A nanobody against Yarrowia tubulin-specific chaperone A

The starting design was a 124-residue nanobody that lay against helices of Yarrowia tubulin-specific chaperone A, using all three CDR loops and part of its framework. All structures and binding changes here were computed, and none was checked by measurement.

Target sequence: MPSQIKIKTSALGRLIKEEKLYKQETAEQAARVEKMKANGEDEYDIKKQIEVLKDTEQMVPVMRKKIDEMKASLEGILVSMRRILGGRLGGKVTPPLVLGMKLMKR

Starting nanobody: EVQLVESGGGVVQPGGSLRLSCAASGFTISKNTMYWYRQAAGIERELIAAIINPDLILYVDSVKGRFTISRDNSENTMYLQMNSLRAEDTGLYYCARLVTYKTPTGRFRGYDSWGQGTLVTVSS

Structure prediction before any mutation:
Amino acid sequence: MPSQIKIKTSALGRLIKEEKLYKQETAEQAARVEKMKANGEDEYDIKKQIEVLKDTEQMVPVMRKKIDEMKASLEGILVSMRRILGGRLGGKVTPPLVLGMKLMKR
Amino acid sequence: EVQLVESGGGVVQPGGSLRLSCAASGFTISKNTMYWYRQAAGIERELIAAIINPDLILYVDSVKGRFTISRDNSENTMYLQMNSLRAEDTGLYYCARLVTYKTPTGRFRGYDSWGQGTLVTVSS
Repeated sequence: MPSQIKIKTSALGRLIKEEKLYKQETAEQAARVEKMKANGEDEYDIKKQIEVLKDTEQMVPVMRKKIDEMKASLEGILVSMRRILGGRLGGKVTPPLVLGMKLMKR
Repeated sequence: EVQLVESGGGVVQPGGSLRLSCAASGFTISKNTMYWYRQAAGIERELIAAIINPDLILYVDSVKGRFTISRDNSENTMYLQMNSLRAEDTGLYYCARLVTYKTPTGRFRGYDSWGQGTLVTVSS
């Protein structure tokens, strides 16, 4: 359970970073395409950049969906842990994401 | 010399399975972001799966649960296991390496390696 939580938390953090990078790099590439058009650069080269732009834009919603799935999986594990702790603490429970953030502090 | 070679395509009935291979030379697959694409006649190229270095694997919804990407680092080969194939899966399947270039003015992405593709036909 704890090692599974650490593995999933690390993977979630990495995916969030990748989503941010994809959004940033997509915006930079879109700006490059506009500059190429303004400079009258070769239409074939512009087309190739637009193709890559479309491909990277498609990955953003895929990453977001995976992030949501990994959050749900992590919450399920933490809910299971909370039942164990809640039973021993007279019904007081830590919300799953707060417990997960405490486990991610390193 | 950088090269990607796809194989494993063929004709299969709906519900069938195929395993595609993407063999790489001139670079190490496990150190690179690799994509699987497909393209049917008259349709724009569709990105279907990615393995982002080191082991982040992503699928689009249309193939999720039916296709599995994997790799064999000792053979420098990436695979796509395709199960429960449907007519809409028909197309040319190819792999590519996506790299991020850094310039003084920013970053952009581009493909620097392409495969020629392997044809998958799902016919009833």

Numbering is sequential along each chain, with no antibody scheme. Binder Y35, L47 and L58 covered a hydrophobic patch around target M59 and M63. CDR2 sat by target R14, L15 and E18, CDR3 reached target Y22, E25 and Q29, and charged framework residues added salt bridges.

1. The first candidate, I52->T/Y59->T, changed two CDR2 residues: I52 had rested on target E18, and Y59 had grazed target V62. Predicted binding showed a large loss relative to the starting design, which remained the baseline. No reliable pose emerged, so contacts could not explain the loss.

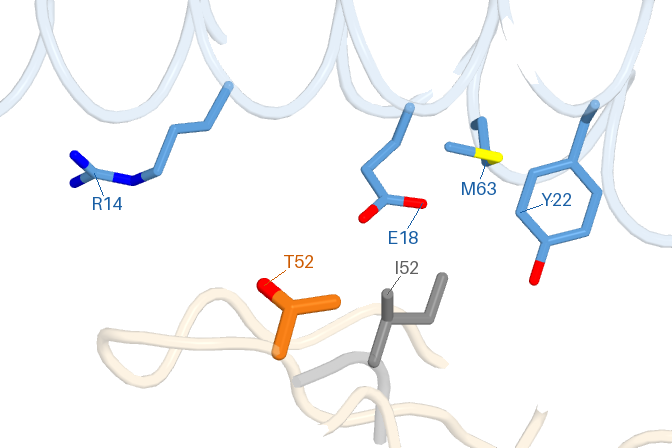
I52->T is shown with target R14, E18, Y22 and M63, with the old side chain gray, the new one orange and target residues blue. Throughout, dashed lines are the polar contacts of just the one model drawn; some don't hold up in repeat predictions, and the text doesn't count them.

2. In L56->I/R109->V, CDR2's L56 had touched target R14 and L15, while CDR3's R109 had engaged target Y22, E25, Q29 and T56. Against the baseline, the predicted advantage went to the candidate, which replaced it. I56 lay against target A11 and L15, while V109 lost the E25 salt bridge but kept a backbone hydrogen bond to Q29. Improved packing may have helped, though neither substitution was isolated.

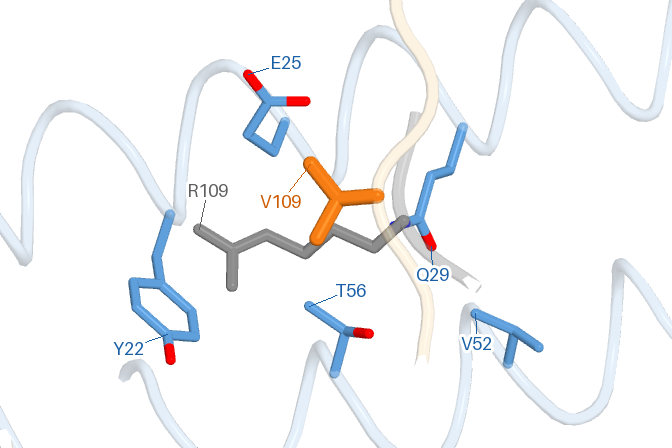
R109->V is shown with target Y22, E25, Q29, V52 and T56.

3. L98->K/V109->R altered CDR3, where L98 had leaned on target Y22 and V109 had met target E25 and Q29. The computed verdict was a probable gain in affinity, and both substitutions were carried forward. K98 kept the Y22 contact and formed a salt bridge with E25, while the restored R109 made only glancing contact. Lysine plausibly suited this spot by offering both a hydrocarbon stem and a positive tip.

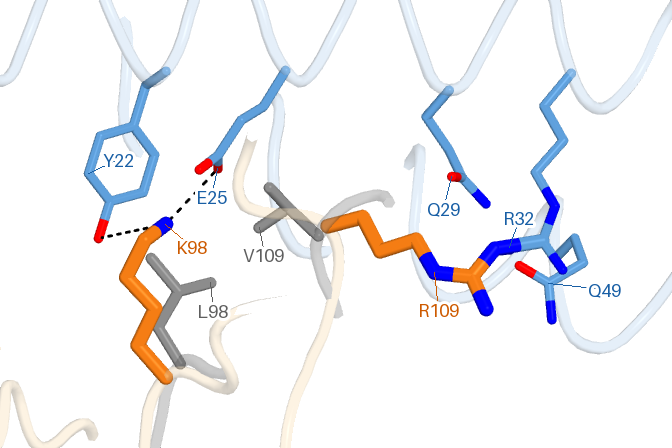
L98->K/V109->R is shown with target Y22, E25, Q29 and R32.

4. F108->Y added a hydroxyl to a CDR3 ring that had brushed target E25 and E28. Modelled binding came out about level with the baseline, which was kept. Y108 reached target R32 and binder R107 regained a salt bridge to target E25, without evident benefit.

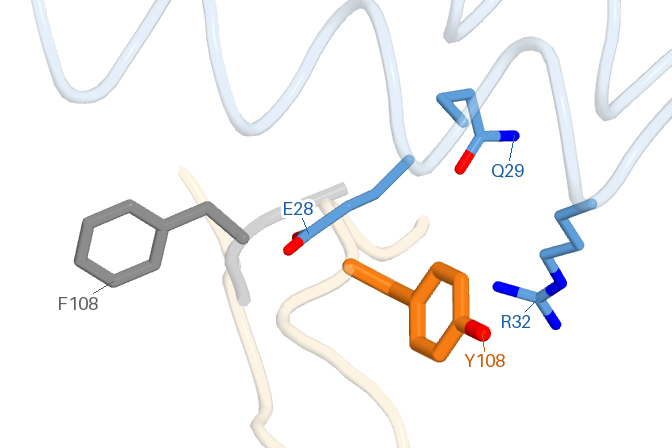
F108->Y is shown with target E28, Q29 and R32, the old binder overlaid on the new pose.

5. In I52->R/R107->Y, I52 had nestled against target E18, M59 and M63, while CDR3's R107 had skimmed target E25 and E28. The predicted advantage lay heavily with the baseline. The candidate could not be placed reliably; perhaps a long, charged arginine fitted poorly beside the methionines.

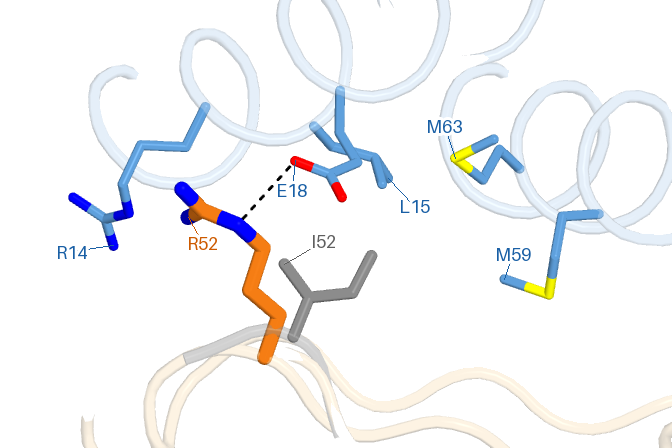
I52->R is shown with target E18, M59 and M63.

6. A50->S/R107->K changed a CDR2 alanine resting on target M59, along with the same peripheral arginine. The prediction was a probable large loss in affinity, and the baseline stayed. No dependable pose was found. A hydroxyl against methionine may have been costly, but the two effects could not be separated.

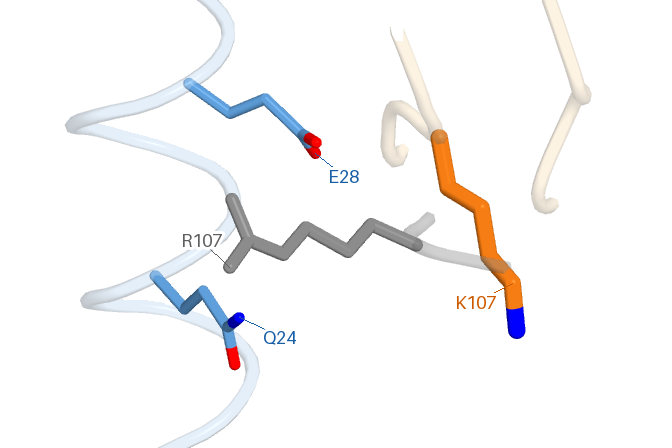
R107->K is shown with target Q24 and E28, overlaid on the earlier design's pose.

7. K98->W replaced the lysine that had contacted target Y22 and E25. Computed binding fell relative to the baseline. Tryptophan lost both contacts and only grazed target V52 and T56, suggesting that bulk could not replace a well-placed charge.

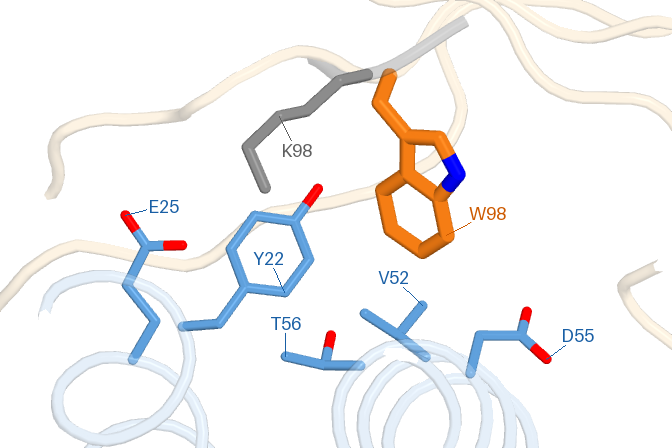
K98->W is shown with target Y22, E25, V52 and T56.

8. K98->A/Y111->R changed that lysine and CDR3's Y111, which had lain on target D55 and hydrogen-bonded to its backbone. In predicted binding, the baseline had the advantage. A98 made no lasting contact, while R111 still touched D55. Losing the lysine's salt bridge to target E25 was again a likely contributor.

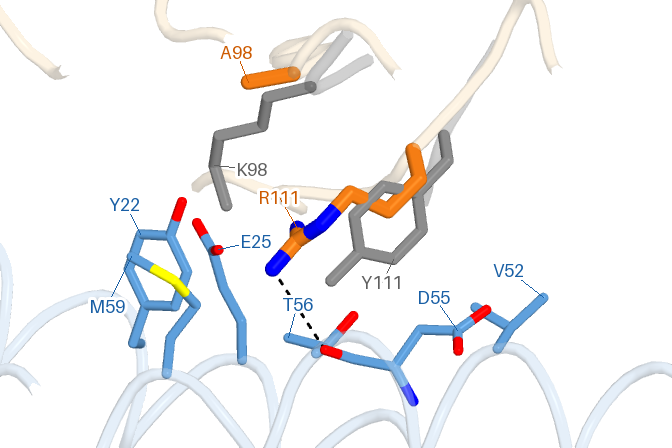
K98->A/Y111->R is shown with target Y22, E25 and D55.

9. Y111->F removed the hydroxyl from the tyrosine on target D55. Expected affinity was probably no different, so the baseline stood. F111 kept the packing without the hydrogen bond, which therefore seemed dispensable.

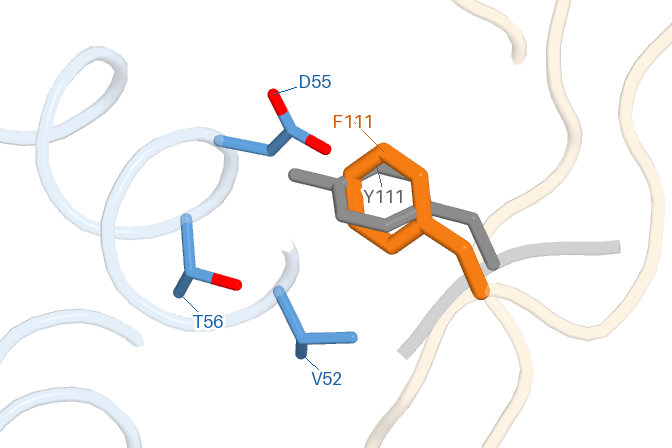
Y111->F is shown with target V52, D55 and T56.

10. T33->H changed a CDR1 residue that had scarcely reached target Y22. Predicted binding showed a gain, and this candidate became the baseline. H33 lay against target E18 and hydrogen-bonded to it, while binder I52 eased away from target E18 and M63. Histidine probably supplied a donor long enough to reach the carboxylate.

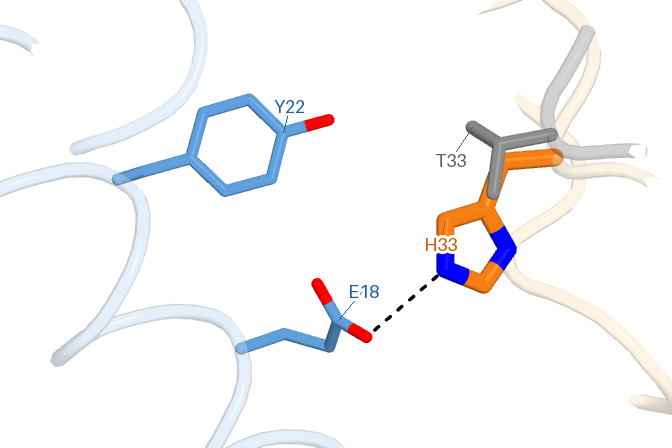
T33->H is shown with target E18 and Y22.

11. H33->E/T105->R replaced that partner of target E18 and a CDR3 threonine with no steady contact. The modelled comparison favored the baseline. E33 hydrogen-bonded to target Y22 but put negative charge beside E18, and R105 stayed unengaged. Repulsion probably contributed, as may the loss of a salt bridge from binder D55 to target R14.

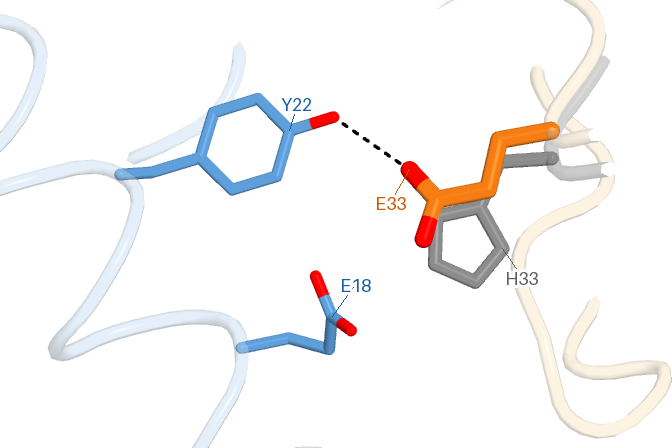
H33->E is shown with target E18 and Y22.

12. R107->Y, now alone, replaced an arginine that had just brushed target E28. The prediction was probably no real change in affinity, and the baseline was retained. Tyrosine made equally little contact. This pointed to I52->R as the problem in candidate 5, although the baseline had since changed.

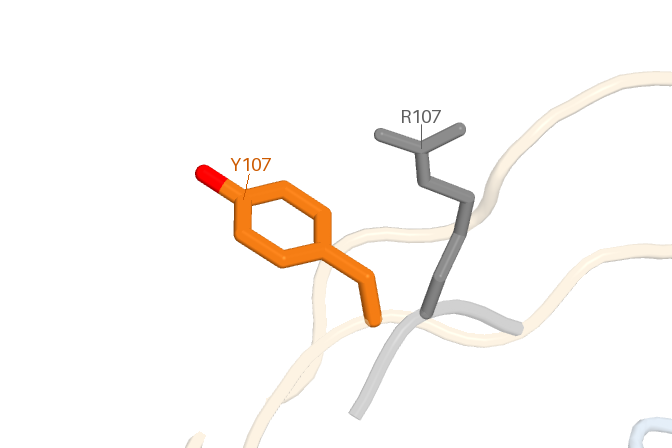
R107->Y is shown with the old binder overlaid on the new pose and no target residue near enough to draw.

13. D55->G removed the binder's own D55, in CDR2, which had paired with target R14. Computed binding dropped far below the baseline. Glycine held no steady contact. The lost salt bridge was the likeliest cause, perhaps compounded by a looser loop.

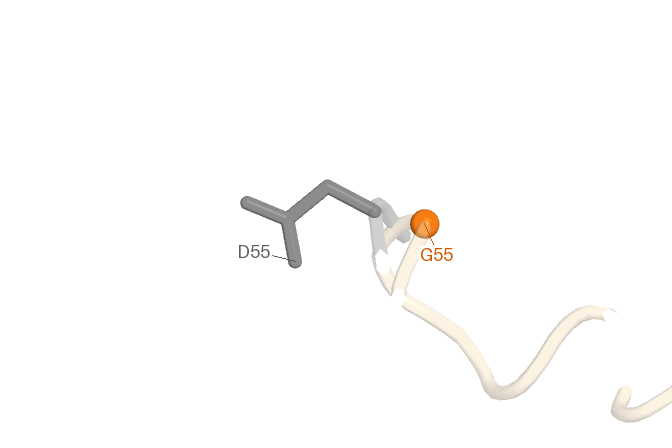
Binder D55->G is shown with the old binder overlaid on the new pose and no target residue within drawing range.

14. In CDR2's P54->D/I56->H, P54 had grazed target R14, and I56 had fitted against target A11, L15 and K66. The baseline held a wide predicted advantage. With no trustworthy pose, lost proline rigidity and lost hydrophobic packing were only possible explanations.

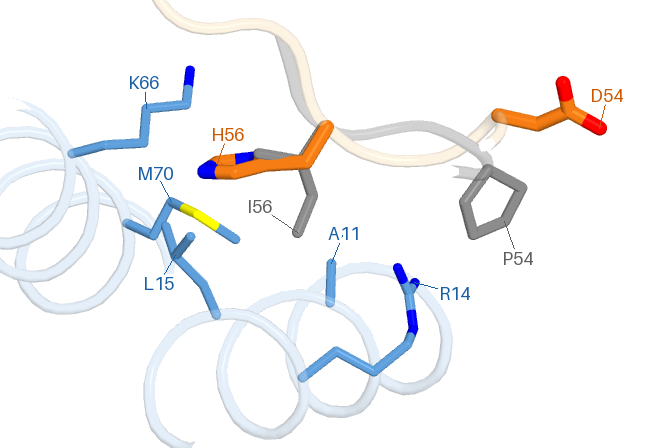
P54->D/I56->H is shown with target A11, R14, L15 and K66, overlaid on the earlier design's pose.

15. H33->P/Y111->F changed the residues contacting target E18 and D55, respectively. The modelled result was a probable large loss in affinity against the baseline. F111 kept its packing, but P33 made no stable contact and binder D55 lost target R14. Since Y111->F had been tolerated earlier, proline was the likely cause.

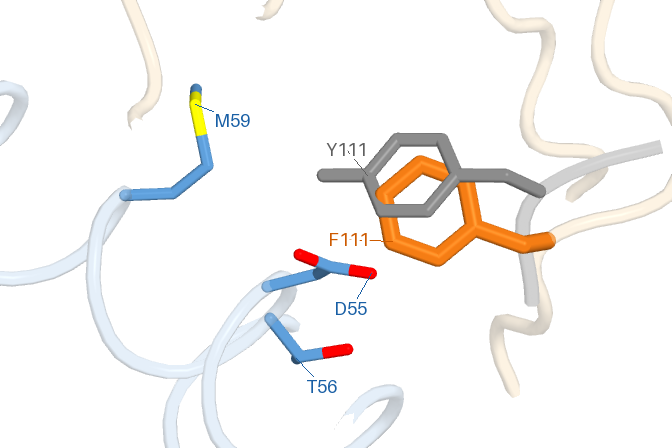
Y111->F is shown with target D55, T56 and M59.

16. I52->L/I57->F altered CDR2, where I52 had lightly touched target E18, Y22 and M59, and I57 had skimmed target K66. Predicted binding was roughly at parity with the baseline, which stayed. L52 settled against target E18 and M63, while F57 remained marginal. Keeping position 52 aliphatic apparently preserved the fit.

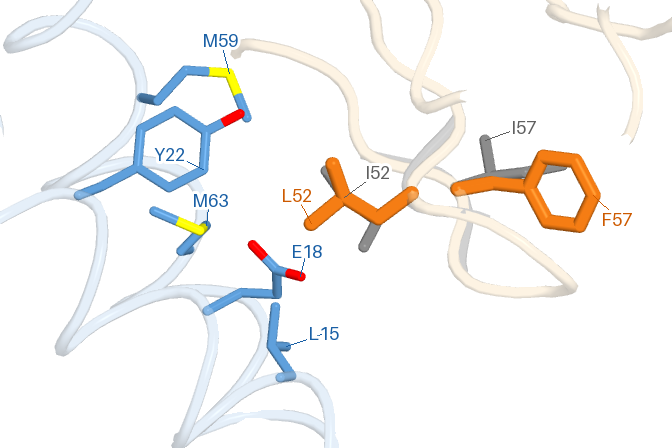
I52->L/I57->F is shown with target E18, Y22, M59 and M63.

17. In Y35->V/Y111->R, CDR1's Y35 had hydrogen-bonded to target Y22 and covered target M59, while Y111 had rested on target D55. The computed advantage went strongly to the baseline. No credible pose emerged. Valine lacks tyrosine's reach and hydroxyl, which may have mattered, but neither substitution was tested alone.

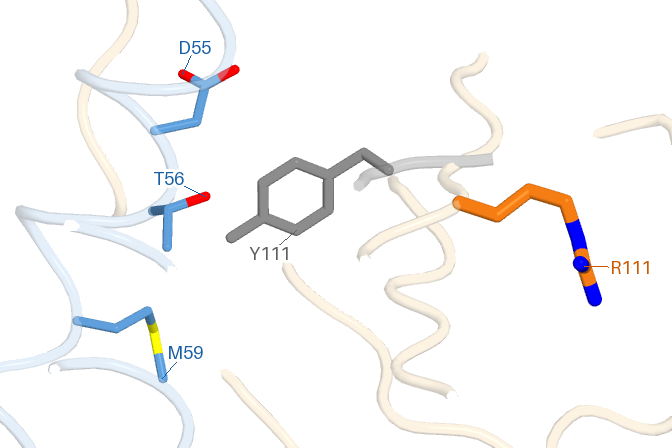
Y111->R is shown with target D55, T56 and M59, overlaid on the earlier design's pose.

The best design overall was candidate 10, carrying T33->H/L56->I/L98->K relative to the start. It was predicted to bind far better than the starting design, with moderate confidence in its modelled interface.

Final nanobody: EVQLVESGGGVVQPGGSLRLSCAASGFTISKNHMYWYRQAAGIERELIAAIINPDIILYVDSVKGRFTISRDNSENTMYLQMNSLRAEDTGLYYCARKVTYKTPTGRFRGYDSWGQGTLVTVSS

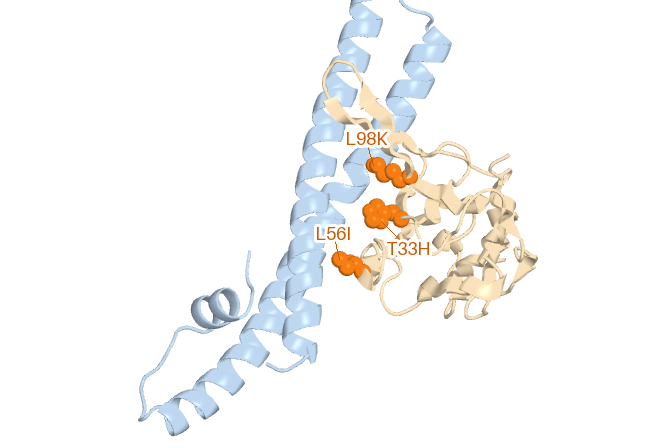
The final complex is shown with the target pale blue, the binder pale orange and side chains that differ from the start as orange spheres.

For this target, the predictions favored polar partners around a hydrophobic center: on the binder, histidine at 33 for target E18, aspartate at 55 for target R14, and lysine at 98 for target Y22 and E25. They also favored aliphatic side chains at binder 52 and 56. Binder Y35, L47, A50 and L58 covered target M59 and V62, while binder R45, D61, K64 and R109 supplied further salt bridges, though none of these was tested singly. Binder 107 and 108 tolerated tyrosine, and 111 phenylalanine, without gain.

The predictions argued against removing the charges at binder 55 or 98, or placing an acid or proline at 33. Less certainly, because the substitutions came in pairs, they disfavored shrinking binder Y35 or introducing polar side chains at 50, 52 or 56.